# Recognizing a mixed surface on holo-[acyl-carrier-protein] synthase

This site on holo-[acyl-carrier-protein] synthase poses several chemical problems at once. Aromatic rings lie among acidic and basic side chains, while a glycine-rich loop offers mostly backbone. A binder, here an antibody Fv, has to cover nonpolar surface while compensating the polar groups it takes away from water.

Target sequence: MITGIGIDITELDRVEKHVDDDVFIRRVLTPEERECFSSLSRKRKVEFLAGRFSAKEAYAKARGTGIGADVSFQDVTVLNDPEGRPFLKKTDIQNERVHLSITHTDRSAAAFCVIESLSC

Starting Fv: VH: EVQLVQSGAEVKKPGSSVKVSCKASGGSDGLYTISWVRQAPGQGLEWMGVIIIFLGRANYAQKFQGRVTITADESTSTAYMELSSLRSEDTAVYYCARRDLESPYFDSWGQGTLVTVSS VL: NFMLTQPHSVSESPGKTVTISCTRSSGSIGKNYVQWYQQRPGSAPTTVIYEYTKRPSGVPDRFSGSIDSSSNSASLTISGLKTEDEADYYCQSYQYNGYLLVFGGGTKLTVL

Backbone model:
């Protein structure tokens, strides 16, 4: 049963101002995400950072809160599977399945999140 | 500790607009929100809207939709609240309040700005 | 949408304990965290409780928070009441996402 949905859109030019800001990056990205981020070109770094920010916001919206209330940036890691599809890791997820989609244009990143209860 | 400093008191006529500023000291990365909360004399707290600073994205309480505009200048760490079509009922103290995006509560409040609407 | 309902006023003697209730009109009180603010006359509010039960640094441990799912309410409890605790107290929660706020109507605490 679907228990929540969330969507978020982030403008790339708002994120680009911060792509070389180590404090900003360390606040938004987890260590695993920073490993992926460090090897990207500048354009891909901006898209990645904006995409991960939007994904975490979309997840927090799907939970019925925002970042800071029930979800922090460091509690949530967004990685890609071998086919390149995004997925979400959170250490305390139990009896839930999180579905995630991330897309970009040349100006925006967007993420969509669906939370599904696996119990009964 | 982040401090919020608001612009000074204003006296306005009905039908006009007011723009209140809220400057944050020490907020460098824009990963925080500024909410605007007002309090009419002898009344409770009323939330008006919020802005996420680095995004410039605002959300408004339905009561104020269409009359309030919340903006931010990230380079000066300053948020603005503009309320248009003022009425006597808009006489209130207007507070700004800061929430770090990683925090569930307001960690700083401005000193308040008295806006008086009278003919 | 939901409302948070507080008693208009409460009073109690110094040294005693007072409890201020905050009842949620629809949906579970446990769905969205509850914060509590103290506001003295002429001053901005300050946070005394967040996430139902937690205290910010510098808030005395005589301030405590709780929830009760059977009455669908949160409560602020102040033990060892002091005259300086005389203030207005507001509960606050979130609607839908973490950016849409709901305040309770406020409770005037008088210390007699």
């Amino acid at each position: 049963m679907i228990t929540g949905i969330g969507i978020d859109i982030t403008e790339l030019d708002r994120v680009e101002k911060h792509v070389d800001d180590d404090v900003f990056i360390r606040r938004v990205l987890t260590p695993e995400e920073r490993e992926c981020f460090s090897s990207l070109s500048r354009k891909r770094k901006v898209e990645f950072l904006a995409g991960r920010f939007s994904a975490k916001e979309a997840y927090a919206k799907a939970r019925g809160t925002g970042i800071g209330a029930d979800v922090s940036f460091q509690d949530v890691t967004v990685l890609n599977d071998p086919e390149g599809r995004p997925f979400l890791k959170k250490t305390d997820i139990q009896n839930e399945r999180v579905h995630l989609s991330i897309t970009h244009t040349d100006r925006s990143a967007a993420a969509f999140c669906v939370i599904e209860s696996l119990s009964c | 500790e982040v401090q919020l400093v608001q612009s000074g008191a204003e006296v306005k006529k009905p039908g006009s607009s007011v723009k209140v500023s809220c400057k944050a000291s020490g907020g460098s990365d824009g990963l925080y929100t500024i909410s605007w909360v007002r309090q009419a004399p002898g009344q409770g707290l009323e939330w008006m809207g919020v802005i996420i600073i680095f995004l410039g994205r605002a959300n408004y309480a339905q009561k104020f939709q269409g009359r309030v505009t919340i903006t931010a200048d990230e380079s000066t760490s300053t948020a603005y609240m503009e309320l248009s079509s003022l009425r006597s009922e808009d006489t209130a103290v207007y507070y700004c309040a800061r929430r770090d995006l990683e925090s569930p509560y307001f960690d700083s409040w401005g000193q308040g700005t008295l806006v008086t609407v009278s003919s | 949408n939901f409302m948070l309902t507080q008693p208009h006023s409460v009073s109690e003697s110094p040294g005693k304990t007072v409890t201020i209730s905050c009842t949620r009109s629809s949906g579970s009180i446990g769905k969205n965290y509850v914060q509590w603010y103290q506001q003295r006359p002429g001053s901005a509010p300050t946070t005394v409780i967040y996430e139902y039960t937690k205290r910010p640094s510098g808030v005395p441990d005589r301030f405590s928070g709780s929830i009760d799912s059977s009455s669908n309410s949160a409560s602020l409890t102040i033990s060892g009441l002091k005259t300086e605790d005389e203030a207005d107290y507001y509960c606050q929660s979130y609607q839908y996402n973490g950016y849409l706020l709901v305040f309770g109507g406020g409770t005037k605490l008088t210390v007699l």

All structures and binding outcomes described here are computed predictions, not laboratory measurements. Numbering runs sequentially along each chain rather than following an antibody scheme. Binder residues are labelled heavy or light, and unlabelled residues belong to the target. Each variant is built on and compared with the baseline, the best design so far.

## Heavy-chain loops and the aromatic patch

The first variant is heavy E102→N + heavy P104→S, in CDR-H3. The glutamate rests against F73 and hydrogen-bonds to its backbone, while the proline grazes G68. The thing to know about this pair is that it strengthens the predicted interaction, and it becomes the baseline. Heavy N102 keeps the F73 contacts, and heavy S104 forms a backbone-to-backbone hydrogen bond with G68. Removing proline frees a backbone NH and relaxes the loop, which may help, although neither replacement is tested alone.

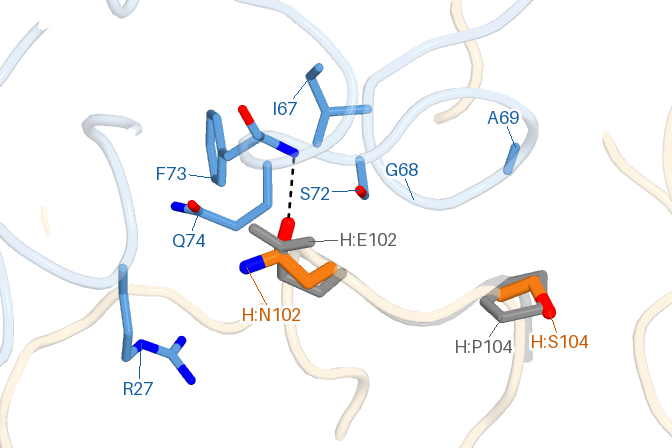
Heavy E102→N + heavy P104→S near G68, A69 and F73, with old side chains gray, new ones orange and target residues blue. Only one of the repeated predictions is pictured each time, with dashes for its possible hydrogen bonds; some don't hold up in repeat predictions, and the text doesn't count them.

Heavy L31→H + heavy F54→W replaces a CDR-H1 leucine lying against F24, R27 and V28 and a CDR-H2 phenylalanine against H18, F24 and F53. On the matter of this pair, predicted binding suffers greatly. No reliable pose emerges. Histidine may be too polar for the patch, or tryptophan too large.

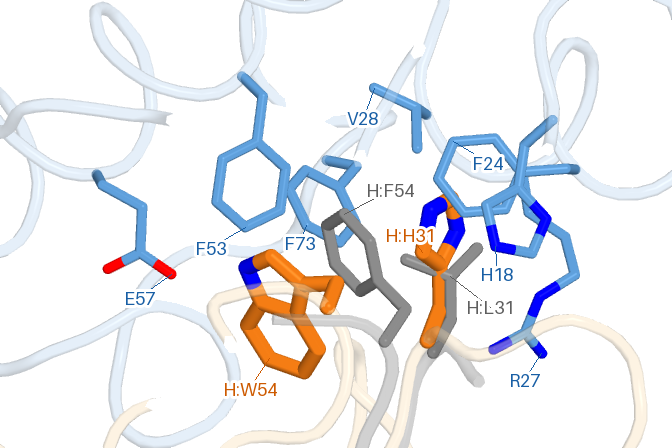
Heavy L31→H + heavy F54→W laid onto the baseline pose, near F24, R27, V28 and F53.

Heavy F54→E + light Y96→W changes the same phenylalanine and a CDR-L3 tyrosine that contacts G64 and hydrogen-bonds to the I5 backbone. This variant's predicted affinity is lower than the baseline's. The Fv sits differently, with light W96 against N80 and G84 and heavy E54 lacking a consistent partner. A carboxylate is probably a poor substitute for a ring among aromatic neighbours, though the tryptophan may also drive the move.

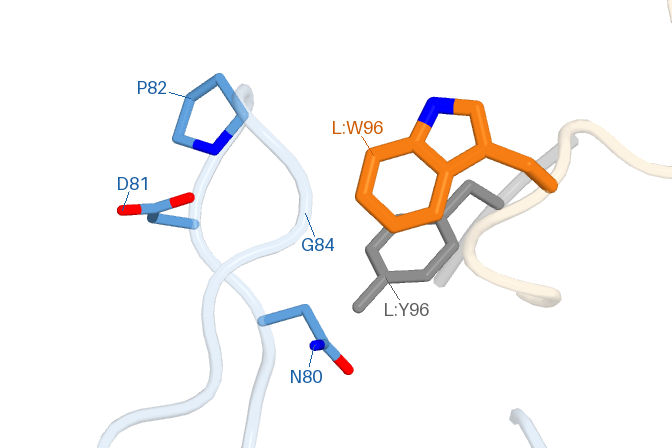
Light Y96→W near N80 and G84, with the old binder laid onto the new pose.

In heavy R99→Y + heavy N102→Y, the outgoing arginine hydrogen-bonds to the I67 backbone and the asparagine to that of F73. Under this variant, interaction with the target is expected to be strongly disfavoured. The complex cannot be placed with confidence. Two bulky rings may fit badly where CDR-H3 approaches the target's main chain.

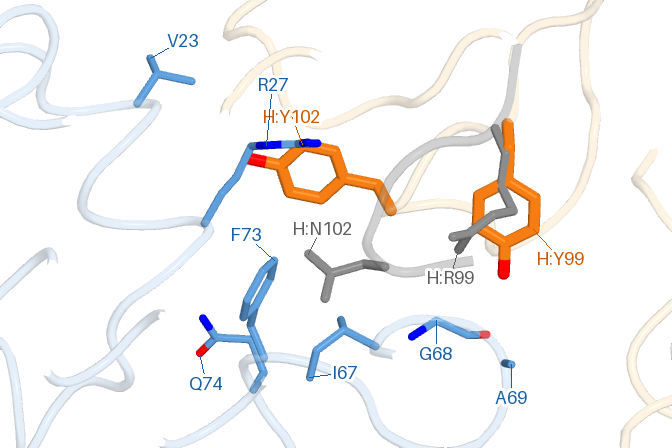
Heavy R99→Y + heavy N102→Y laid onto the baseline pose, near R27, I67 and F73.

## The patch and its charged border

Heavy L55→Q + heavy S103→I replaces a leucine resting on F53 and a serine brushing G68 and A69. This pair, when placed in the baseline, shifts predicted binding unfavourably. Heavy Q55 stays on F53 and adds hydrogen bonds to D8, I9, T10 and R14, while heavy I103 only skims the glycine-rich loop. Its neighbour, heavy N102, loses hold of F73. The new bonds may not repay that loss and the cost of dehydrating an amide.

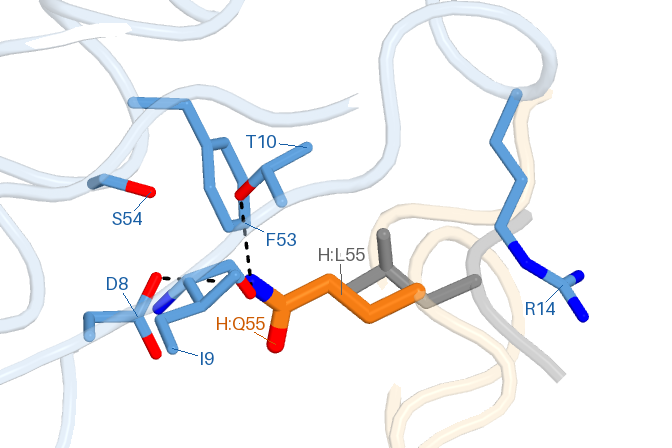
Heavy L55→Q among D8, I9, T10, R14 and F53.

Heavy L31→K + light G98→Q alters the leucine on F24, R27 and V28 and a glycine in faint contact with T65 and G66. With this pair, the Fv is predicted to rank far below the baseline as a binder. There is no dependable pose to inspect, but lysine would plausibly bring positive charge into nonpolar surroundings beside R27.

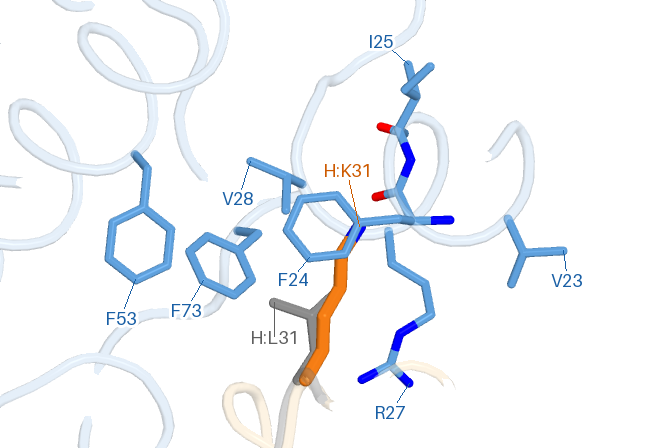
Heavy L31→K laid onto the baseline pose, beside F24, R27 and V28.

Heavy D29→G + heavy R57→H concerns charged residues. The aspartate lies against F24 and forms a salt bridge with R27, while the arginine pairs with D8, bonds to the I9 backbone and sits near K61. The thing to know about this variant is that it weakens the modelled interaction. The pose shifts, and neither new residue keeps a stable contact. Losing the salt bridges probably outweighs any relief of repulsion from K61.

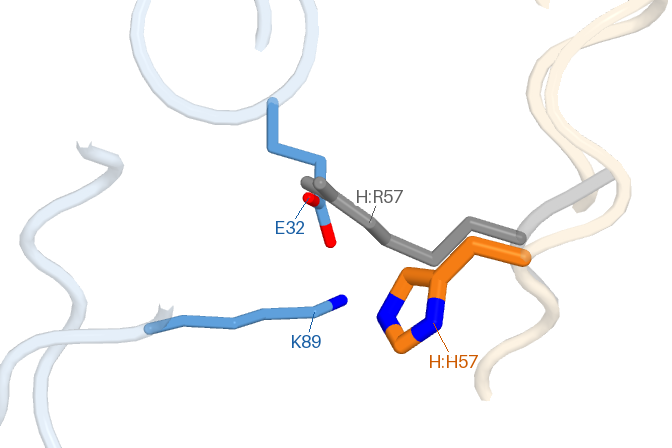
Heavy R57→H with target residues E32 and K89, the old binder laid onto the new pose.

## Between the patch and the glycine-rich loop

Heavy I52→L + light G98→D replaces an isoleucine with no regular target contact and the glycine beside T65 and G66. On the matter of these replacements, predicted binding improves, and both enter the baseline. Heavy L52 just reaches F53. Light D98 settles against G66 and I67 and hydrogen-bonds to the I67 backbone, while heavy L55 gains contact with R14. These gains may outweigh the aspartate's closeness to E57 and the loss of CDR-H3's backbone bonds to G68, but the credit cannot be divided.

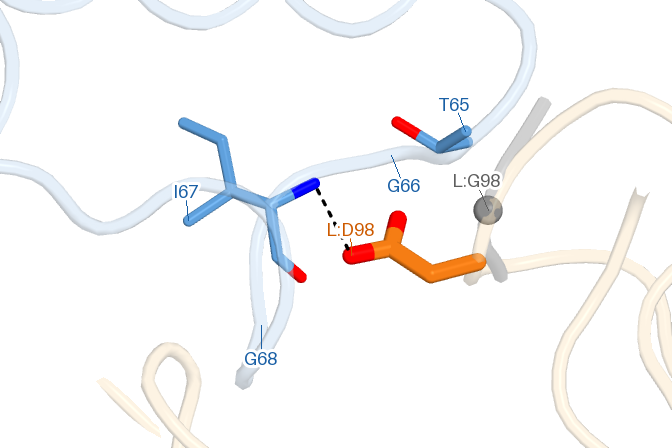
Light G98→D beside T65, G66, I67 and G68.

In heavy L101→V + heavy S104→T, the leucine spans F53 and F73, while the serine now has no steady partner. The variant's predicted affinity is similar to that of the baseline, which is retained. Heavy V101 keeps only F73, heavy T104 meets G68, and heavy N102 bonds to S72. Small losses and gains appear to cancel.

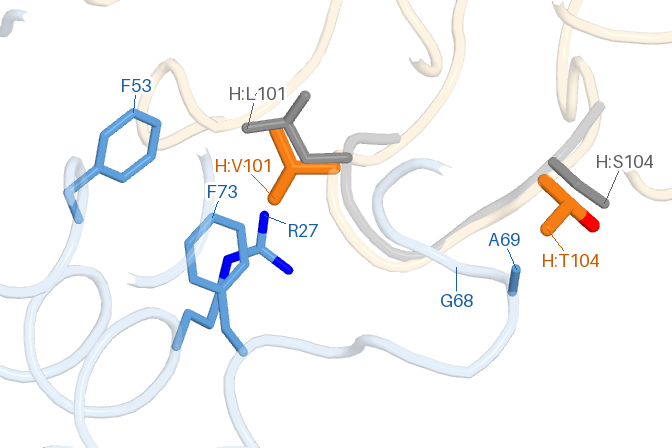
Heavy L101→V + heavy S104→T near F53, G68 and F73.

Heavy L31→F + light Y99→F changes the leucine on F24, R27 and V28 and a tyrosine that leans on and hydrogen-bonds to E57. Under this variant, the interaction is expected to be essentially unaffected, so the baseline stands. Heavy F31 extends to F53 and F73, whereas light F99, lacking the hydroxyl, hardly meets E57. Wider nonpolar contact may offset the missing bond.

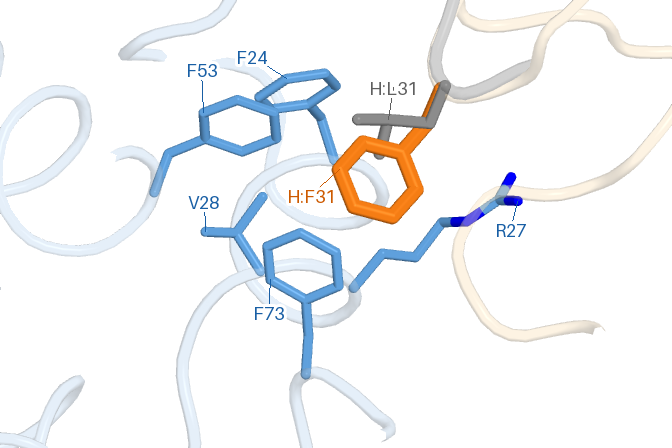
Heavy L31→F among F24, R27, V28, F53 and F73.

## CDR-H2 and CDR-L2

Heavy L55→D + heavy G56→W replaces the leucine on R14 and F53 and a glycine that grazes R14. This pair, when placed in the baseline, shifts predicted binding sharply for the worse. Heavy W56 lies on R14, but heavy D55 scarcely reaches R14 or F53. The pose moves, and framework residue heavy E74 loses its hydrogen bond to H18. Lost nonpolar cover, added bulk or both could be responsible.

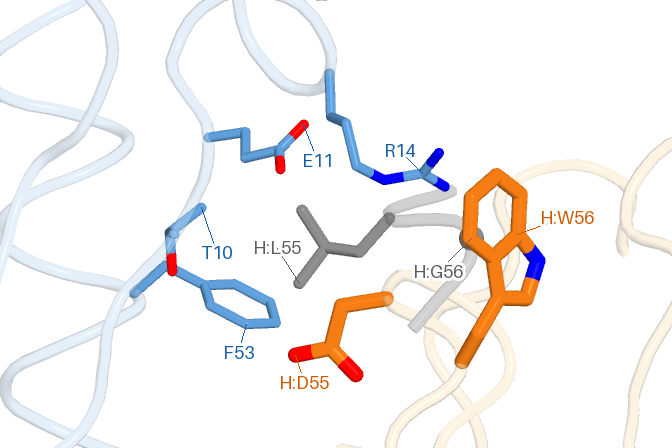
Heavy L55→D + heavy G56→W near T10, E11, R14 and F53.

Heavy L52→W + light E51→L alters residues in marginal contact with F53 and A69, respectively. With this pair, the Fv is predicted to rank far below the baseline. Heavy W52 brushes E57 and light L51 covers A69 and D70, but heavy L55 leaves R14 and light N32 loses its bond to the G64 backbone. The indole may displace neighbouring loops, though the contacts do not clearly explain so large a drop.

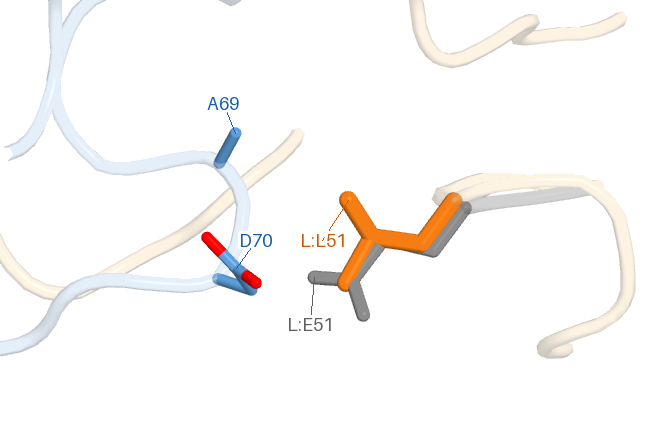
Light E51→L beside A69 and D70, with the old binder laid onto the new pose.

## CDR-L3 and the glycine-rich loop

Light Y94→L + light Y96→G replaces two tyrosines, the first without a lasting target contact and the second just touching G64 and T65. The thing to know about this pair is that it strengthens the predicted interaction, and it is carried forward. Light L94 remains unengaged, while light G96 skims A60, K61 and G64 through G66. Light D98 trades its I67 hydrogen bond for a salt bridge with K61, and heavy L101 and heavy S104 bond to the backbones of G68 and A69. Less bulk may let the surrounding loops seat better.

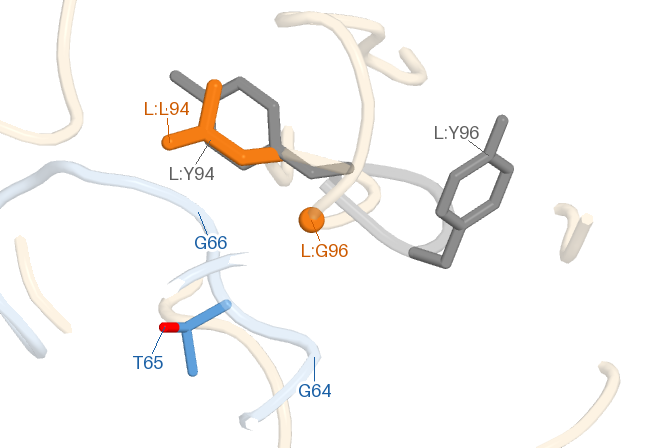
Light Y94→L + light Y96→G near G64, T65 and G66.

Heavy L31→V + light G96→S changes the leucine on F24, R27 and V28 and the new glycine beside G64. On the matter of this pair, computed binding suffers severely. Heavy V31 no longer reaches V28. Light S96 bonds to the G64 backbone, but CDR-H3 loses its bonds to G68 and A69. An underfilled patch and a disturbed loop are both plausible causes.

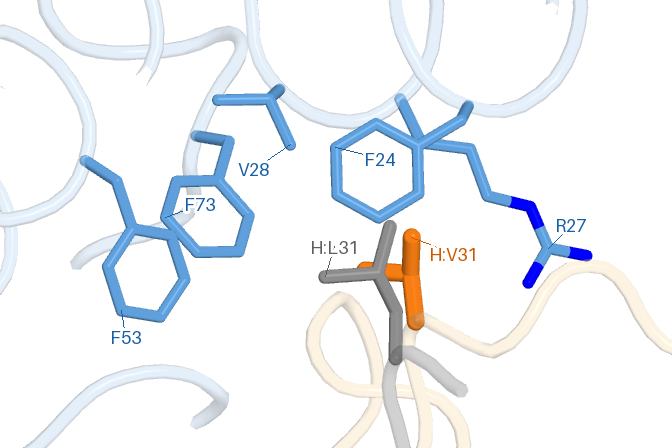
Heavy L31→V near F24, R27 and V28.

Heavy S103→T + light G96→E replaces the serine brushing G68 and A69 and the same glycine. This variant's predicted affinity is lower than the baseline's. Heavy T103 grazes I67 and G68, light E96 finds no stable partner, and the contacts of heavy L55 with F53 and heavy S104 with A69 lapse. Added bulk at either position may unsettle the fit.

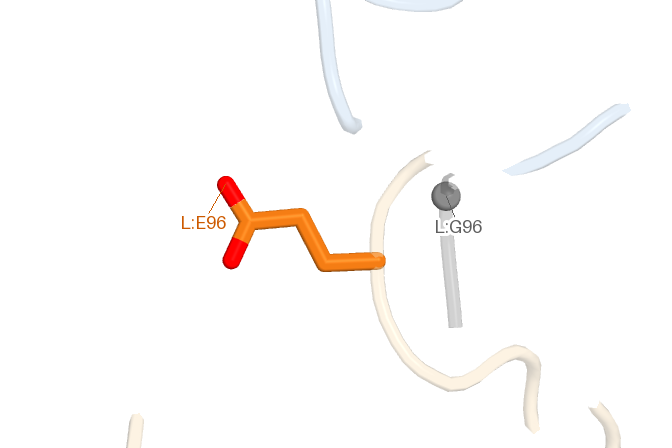
Light G96→E, with the old binder laid onto the new pose and no target residue close enough to draw.

## The interface as a whole

The best design carries heavy I52→L + heavy E102→N + heavy P104→S + light Y94→L + light Y96→G + light G98→D. It is predicted to bind far better than the start, with a confidently modelled interface.

Final Fv: VH: EVQLVQSGAEVKKPGSSVKVSCKASGGSDGLYTISWVRQAPGQGLEWMGVILIFLGRANYAQKFQGRVTITADESTSTAYMELSSLRSEDTAVYYCARRDLNSSYFDSWGQGTLVTVSS VL: NFMLTQPHSVSESPGKTVTISCTRSSGSIGKNYVQWYQQRPGSAPTTVIYEYTKRPSGVPDRFSGSIDSSSNSASLTISGLKTEDEADYYCQSLQGNDYLLVFGGGTKLTVL

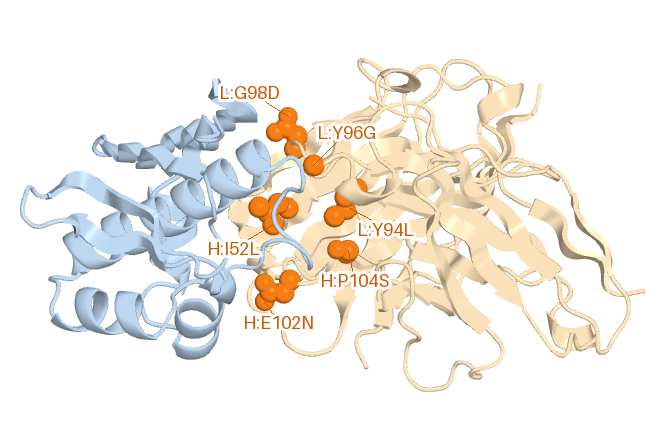
The final complex, with the target pale blue, the binder pale orange and side chains that differ from the start as orange spheres.

Because replacements come in pairs, preferences at single positions remain inferences. The predictions favour nonpolar side chains on the patch formed by F24, V28, F53 and F73, supplied by heavy L31, heavy F54, heavy L55 and heavy L101. Phenylalanine appears tolerable at heavy 31, as does valine at heavy 101.

Around the patch, they favour complementary charges: heavy D29 and heavy D100 with R27, heavy R57 with D8, and light D98 with K61. Heavy E74 and light Y99 add hydrogen bonds to H18 and E57. Along the glycine-rich loop, they favour bonds to the target's backbone from heavy R99, heavy L101, heavy S104 and light N32, with glycine at light 96.

The predictions argue against polar or charged residues at heavy 31, 54 and 55, valine at heavy 31, removal of the bordering salt bridges, and bulky new rings in CDR-H2 or CDR-H3. An added local contact helps only if the rest of the modelled interface does not pay more for it.